# Editing an antibody against ribosome modulation factor

The target is ribosome modulation factor from *Paenarthrobacter*.

Target sequence: MSPTLSNAEILRCQQEGYNAYLEGKQPRACPYKLGTPEGEAMGDAWFRGYAASKTDRAKANKASEQTGSQ

Starting antibody variable domains: VH: QVQLQESGPGLVKPSETLSLTCTVSGGSNTIGVLDWGWIRQPPGKGLEWIGSISDGESTTYNPSLKSRVTISVDTSKNQFSLKMNSMTAADTAVYYCARISHDKGDDDEDVEFPVINYWGQGTLVTVSS VL: QSALTQPPSVSGAPGQRVAISCTGSSAKIGKRNPVHWYQQLPRTAPKLLIYGNSQRYSGVPDRFSGSQSGTSASLVITGLQPEDEADYFCQSTDSSTGALVFGTGTKVTVL

Co-folded model of the target and the binder:
């Protein structure tokens, strides 16, 4: 039986992961443990946020390279 | 739920290159920040780790295989791949792709310990003339 | 790559206790090298059973337990069931190479 996480809980975990990338933290900084449905669901949300943050940074860097060359 | 699916040829001729792809589904766009691996198992035998890729770019390989193995990630397709050159009959095996997670254990907070928490179903690769 | 050493087979009657050992060098099993255990049912992929020496993965019954002492680890199955008949592999990380290292595998037979 999977635990039910609220949308608010999911968004909090995603924001936490998003911010972790901005703070320079590594993926292993994820605080959520394997082995329970809640921990894995929170971890998955955290990694989605982390990955989104990494993607946003990569897009910003690519845009700078394409337009920022003198 | 994350699901892993291997795809590629089931038959490879000796000396040719094996190319396998693992498609990751059930997770949104996280392939470039997680750890992924390839493991193989010759029929009726044990498990052998081939190599891993971390954070979309950092690879580690089994020292006995490293000269002929390349693992890579394609984030746009949610895939990671194995390329193994110079195949021989000894390379006949079931090949598994896998998600690798980190665990620090109870006693040593500074050391990460890779653990395989999701496995693909496996694909048999036979090396034969 | 040196594998971790496991007995090739163990057996027990339903309801009994079996134990599977896993031994290696100090570079492969020790305080900094926790052991994980995988169950492989016939013709299926392995699945994670025990991680970090003793933690059960989601959905694993409490009749499975693990421990580690020195350069050895152990998986214990109590209340043995017919569906426990499978191959079991331990796995750790070799600290000298960073390689993932599997045990030689143990066939559990339910009599």
């Amino acid at each position: 039986m999977s635990p039910t996480l609220s949308n608010a809980e999911i968004l909090r975990c995603q924001q936490e992961g998003y911010n972790a990338y901005l703070e320079g933290k590594q993926p292993r900084a994820c605080p959520y443990k394997l082995g329970t449905p809640e921990g894995e669901a929170m971890g998955d949300a955290w990694f989605r946020g982390y990955a989104a943050s990494k993607t946003d940074r990569a897009k910003a860097n690519k845009a700078s390279e394409q337009t920022g060359s003198q | 739920q994350v699901q892993l699916q291997e795809s590629g040829p089931g038959l490879v001729k000796p000396s040719e290159t094996l190319s396998l792809t693992c498609t990751v589904s059930g997770g949104s766009n996280t392939i470039g920040v997680l750890d992924w691996g390839w493991i193989r198992q010759p029929p009726g035998k044990g498990l052998e780790w081939i190599g891993s890729i971390s954070d979309g770019e950092s690879t580690t390989y089994n020292p006995s295989l490293k000269s002929r193995v390349t693992i890579s990630v394609d984030t746009s397709k949610n895939q990671f791949s194995l390329k193994m050159n110079s195949m021989t009959a000894a390379d006949t095996a079931v090949y598994y792709c896998a998600r690798i997670s980190h665990d620090k254990g109870d006693d040593d907070e500074d050391v990460e310990f890779p653990v395989i928490n999701y496995w693909g179903q496996g694909t048999l690769v036979t090396v034969s003339s | 790559q040196s594998a971790l050493t496991q007995p090739p087979s163990v057996s027990g009657a339903p309801g009994q206790r079996v134990a599977i050992s896993c031994t290696g060098s100090s570079a492969k099993i020790g305080k900094r090298n926790p052991v994980h255990w995988y169950q492989q049912l016939p013709r299926t992929a392995p699945k994670l059973l025990i991680y970090g020496n003793s933690q059960r993965y989601s959905g694993v019954p409490d009749r499975f337990s693990g421990s580690q002492s020195g350069t050895s680890a152990s998986l214990v199955i109590t209340g043995l069931q017919p569906e426990d008949e499978a191959d079991y592999f331990c796995q750790s990380t070799d600290s000298s190479t960073g390689a993932l290292v599997f045990g030689t595998g143990t066939k559990v037979t339910v009599l």

The site spans a target loop around Lys33, Leu34 and Gly35, and helical residues including Arg28, Glu40 and the stretch from Phe47 to Lys54. Numbering is sequential along each chain, and antibody residues are marked heavy or light.

All structures and binding outcomes here are computed, not measured. Each round edits the working design, the best one so far.

## Round 1: heavy Leu34→His, light Tyr51→Phe

With these edits, the predicted interaction is favoured. Heavy His34 lies against target Phe47, as the leucine did. Light Phe51 stays against target Leu34 and Gly35 but lacks the hydroxyl that bonded to the Leu34 backbone, and heavy Arg99 loses its salt bridge to target Asp44. The contacts do not explain the gain. Both edits carry forward.

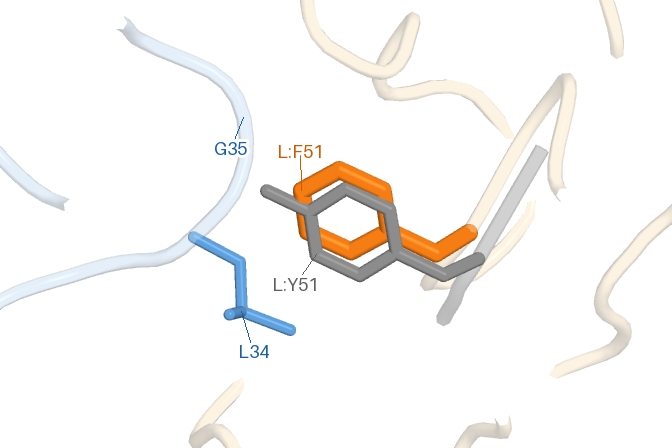
Light Tyr51→Phe beside target Leu34 and Gly35, with the old side chain gray, the new one orange and target residues blue. Here and below, any dashes link polar atoms that lie close in one sampled model; a bond that most other predictions lack is treated as absent in the text.

## Round 2: heavy Gly32→Tyr, heavy Tyr118→Val

This mutant's modelled binding is greatly diminished. Heavy Gly32 bonded through its backbone to target Lys54, while heavy Tyr118 grazed target Glu40. The variant cannot be placed reliably on the target, so the cause is unclear. Neither edit stays.

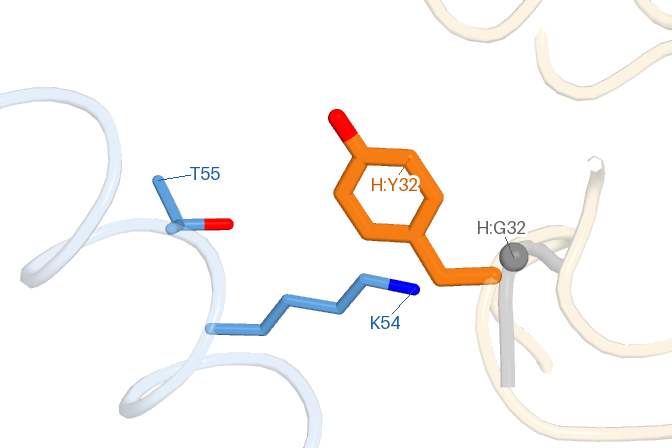
Heavy Gly32→Tyr with target Lys54 and Thr55.

## Round 3: heavy Glu112→Leu, light Ser58→Glu

These edits make for a worse predicted binder and are dropped. Heavy Glu112 rested against target Arg28, and light Ser58 skimmed target Gly35 and Pro37. No dependable structure emerges, though leucine may be a poor partner for arginine's charged tip.

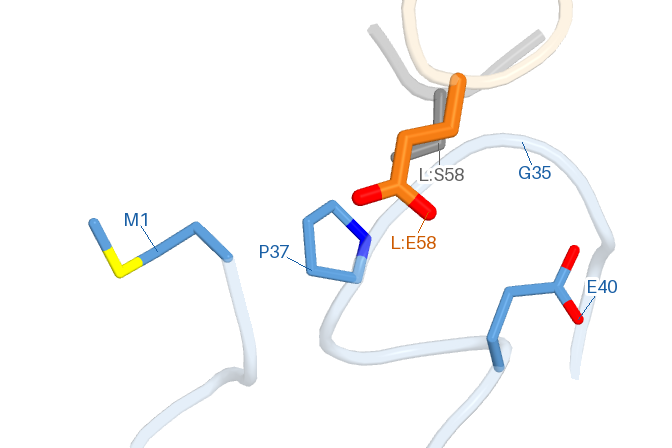
Light Ser58→Glu with target Gly35, Pro37 and Glu40.

## Round 4: heavy Gly32→His, heavy Asn117→Gln

Once these edits are in, predicted affinity is higher. Heavy His32 keeps glycine's backbone bond to target Lys54, nestles against Ala51 and Lys54, and hydrogen-bonds to Thr55 and the Ala51 backbone. Heavy Gln117 brushes target Leu34, as asparagine did, and now Glu40 too. Histidine's ring can both donate and accept hydrogen bonds, making it the likelier contributor, though it is not tested alone. Both edits are kept.

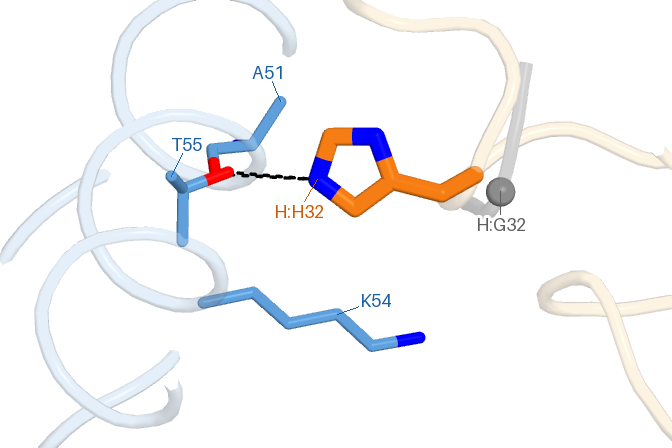
Heavy Gly32→His with target Ala51, Lys54 and Thr55.

## Round 5: heavy His34→Phe, heavy Glu112→Asp

For this variant, we'd expect binding far weaker than the working design's. Heavy His34 met target Phe47 and heavy Glu112 met target Arg28, but their replacements cannot be positioned with confidence. Lost ring polarity or aspartate's shorter reach could be responsible. The pair is discarded.

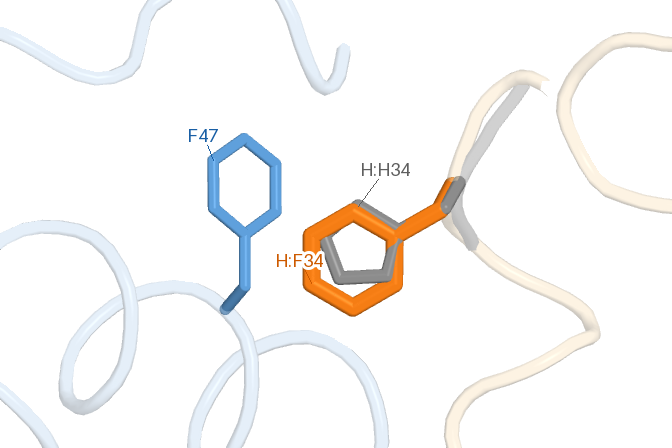
Heavy His34→Phe with target Phe47.

## Round 6: heavy Asp106→Asn, light Phe51→Gln

The computed interaction is strongly disfavoured. Neutralising heavy Asp106 removes its salt bridge to target Lys33, and heavy Asp103 and Lys104 lose hydrogen bonds to the same loop. Light Gln51 gains a bond to the target Leu34 backbone but gives up contact with Gly35. A looser hold on this loop probably outweighs the new bond. Neither edit is kept.

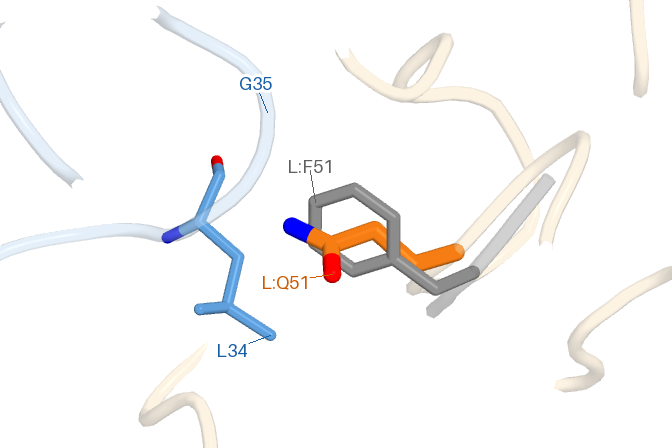
Light Phe51→Gln with target Leu34 and Gly35.

## Round 7: heavy Val33→Ile, light Ser58→Lys

Predicted binding is sharply diminished in this mutant. Heavy Val33 sat against target Tyr50 and Ala51; the larger isoleucine meets Pro27, Phe47 and Tyr50. Light position 58 goes from glancing contacts to a salt bridge with target Glu40 and a backbone bond with Gly35. However, heavy His32 loses target Ala51 and heavy Thr30 loses target Arg48, suggesting a costly shift along the helix. Both edits are dropped.

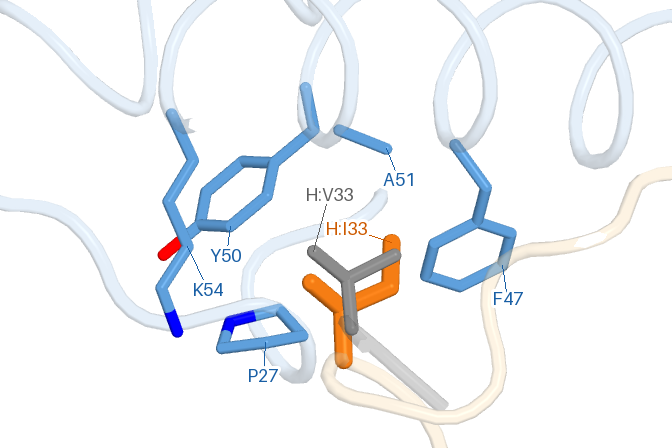
Heavy Val33→Ile with target Pro27, Phe47, Tyr50 and Ala51.

## Round 8: heavy Val115→Tyr, light Gln55→Leu

This pair makes for a worse modelled binder. Both original residues had only faint contact. Heavy Tyr115 now bonds to the target Gly35 backbone, and light Leu55 leans on target Lys33. Meanwhile, heavy His32 loses its bond to target Ala51 and light Phe51 loses target Leu34, so the new contacts may displace more useful ones. The working design stands.

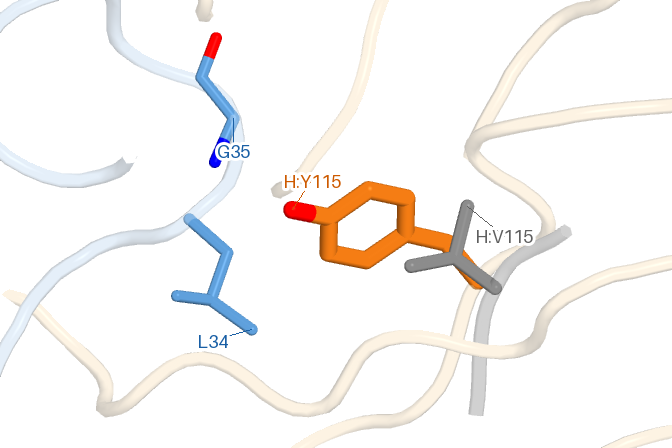
Heavy Val115→Tyr with target Leu34 and Gly35.

## Round 9: heavy His32→Gly, light Phe51→Tyr

With both starting residues restored, predicted affinity is lower. Heavy Gly32 retains only the backbone bond to target Lys54. Light Tyr51 regains its bond to target Leu34, but heavy Asp103 and Lys104 lose theirs to that loop, as in round 6. A polar group at light position 51 may compete with heavy Asp103 for the target backbone. Histidine and phenylalanine stay.

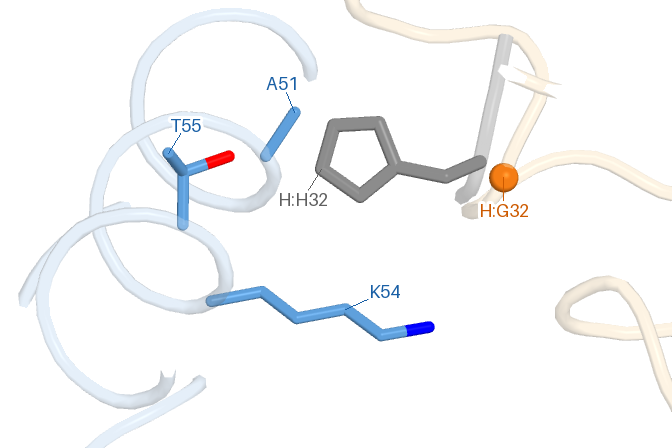
Heavy His32→Gly with target Ala51, Lys54 and Thr55.

## Round 10: heavy Glu112→Gln, light Phe51→Leu

Here we'd expect binding on par with the working design's. Heavy Gln112 lies along target Arg28 as glutamate did, hinting that length and polarity matter more than charge. Light Leu51 keeps contact with target Leu34 and loses Gly35, which light Tyr57 picks up. The edits are not adopted.

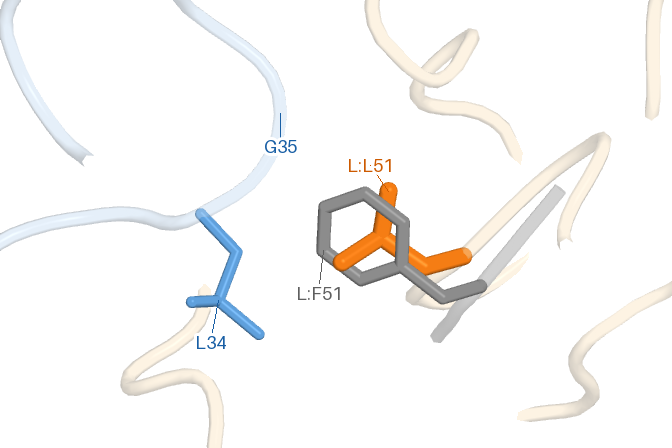
Light Phe51→Leu with target Leu34 and Gly35.

## Round 11: heavy Lys104→Arg, light Gln55→Glu

Under these edits, the predicted interaction is disfavoured. Heavy Arg104 trades a backbone bond to target Lys33 for contact with Ala29 and Pro31. Light position 55 loses its faint touch on target Lys33 despite the complementary charge. Heavy Asp103 also loses contacts with that loop, which may explain the decline. Neither edit stays.

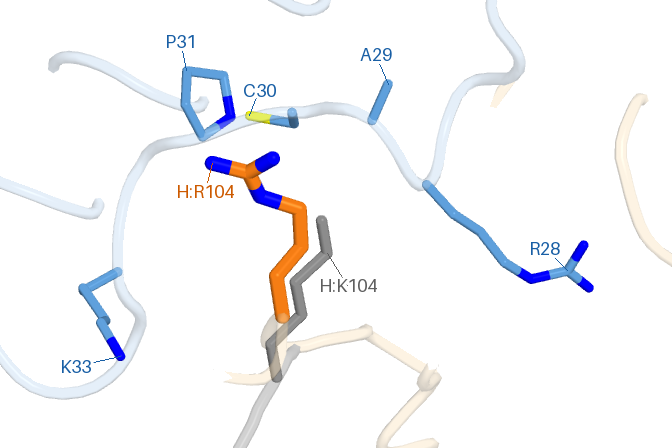
Heavy Lys104→Arg with target Ala29, Pro31 and Lys33.

## Round 12: heavy Asp35→Glu, heavy Gly105→Leu

This mutant's computed binding is enhanced. Before and after, heavy position 35 has no stable target contact and heavy position 105 only grazes target Lys33. Elsewhere, heavy Gln117 and light Tyr57 gain hydrogen bonds to target Glu40. The effect may be indirect, perhaps through loop shape, but those bonds also appear in rounds 7 and 11, so they cannot be the whole explanation. Both edits carry forward.

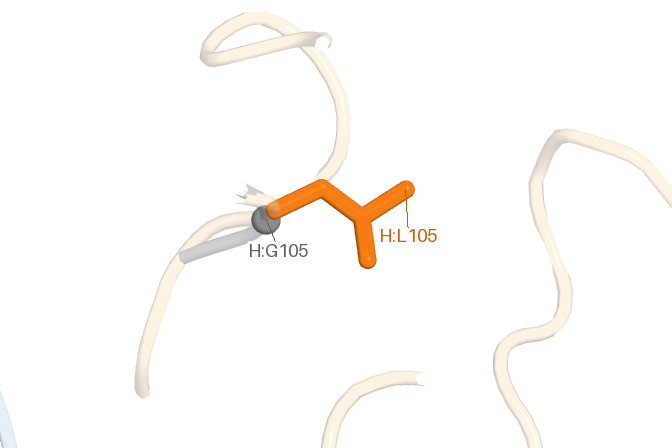
Heavy Gly105→Leu, with no target residue near enough to draw.

## Round 13: heavy Ser101→Ala, heavy Ile116→Phe

These edits make for an essentially unchanged predicted binder. Heavy Ala101 touches target Leu34 as serine did, so the hydroxyl seems dispensable. Heavy position 116 makes no lasting contact either way. The working design stands.

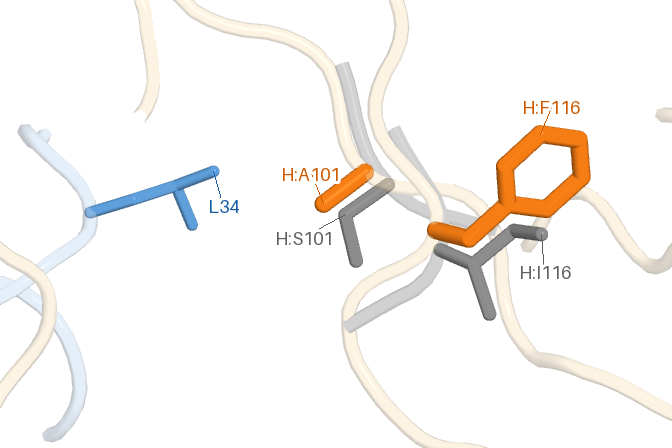
Heavy Ser101→Ala and Ile116→Phe with target Leu34.

## Round 14: heavy Asp55→Gly, heavy Tyr118→Leu

Once these are in, modelled affinity is about the same. Heavy position 55 bonds to target Lys54 through its backbone, which glycine also supplies. Heavy position 118 loses its marginal contact with target Glu40, and heavy Gln117 loses its bond there, at no evident cost. Neither edit is adopted.

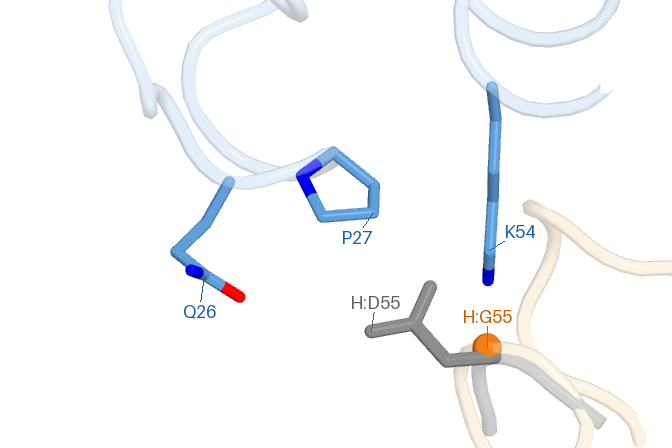
Heavy Asp55→Gly with target Gln26, Pro27 and Lys54.

## Round 15: heavy Ser101→Gly, heavy Leu105→Ile

We'd expect this variant to bind about as well as the working design. Contact between heavy position 101 and target Leu34 thins, and heavy position 105 no longer grazes target Lys33. New hydrogen bonds, from heavy Tyr118 to target Glu40 and light Gln55 to target Lys33, may compensate. The edits are not kept.

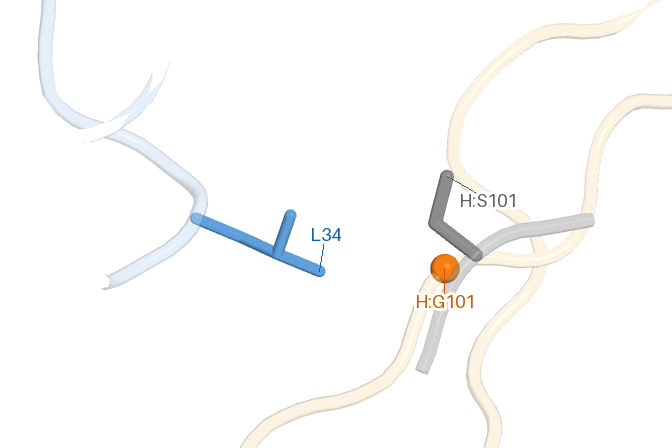
Heavy Ser101→Gly with target Leu34.

## The resulting design

The best design comes from round 12. It carries heavy Gly32→His, Leu34→His, Asp35→Glu, Gly105→Leu and Asn117→Gln, plus light Tyr51→Phe. It is predicted to bind far better than the start, with moderate confidence in its interface.

Final sequence: VH: QVQLQESGPGLVKPSETLSLTCTVSGGSNTIHVHEWGWIRQPPGKGLEWIGSISDGESTTYNPSLKSRVTISVDTSKNQFSLKMNSMTAADTAVYYCARISHDKLDDDEDVEFPVIQYWGQGTLVTVSS VL: QSALTQPPSVSGAPGQRVAISCTGSSAKIGKRNPVHWYQQLPRTAPKLLIFGNSQRYSGVPDRFSGSQSGTSASLVITGLQPEDEADYFCQSTDSSTGALVFGTGTKVTVL

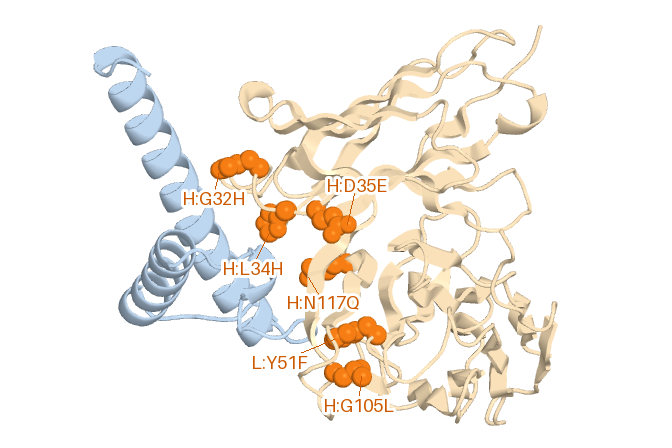
The final complex, with the target pale blue, the antibody pale orange and changed side chains as orange spheres.

## What this target wants

Because edits come in pairs, preferences at single positions are inferences.

Along the target helix from Phe47 to Thr55, the predictions favour hydrogen-bonding histidine at heavy 32, compact valine at heavy 33 and histidine at heavy 34. At the target's Lys33–Gly35 loop, they favour acidic heavy Asp103 and Asp106, the backbone bond of heavy Lys104, and nonpolar phenylalanine or leucine at light 51. Target Arg28 suits a long polar side chain, glutamate or glutamine, at heavy 112, while target Glu40 accepts a hydrogen bond from light Tyr57.

The predictions argue against tyrosine at heavy 32, isoleucine at heavy 33, phenylalanine at heavy 34, leucine or aspartate at heavy 112, and polar side chains at light 51. More broadly, they disfavour new contacts that come at the expense of those made by heavy His32 and Asp103.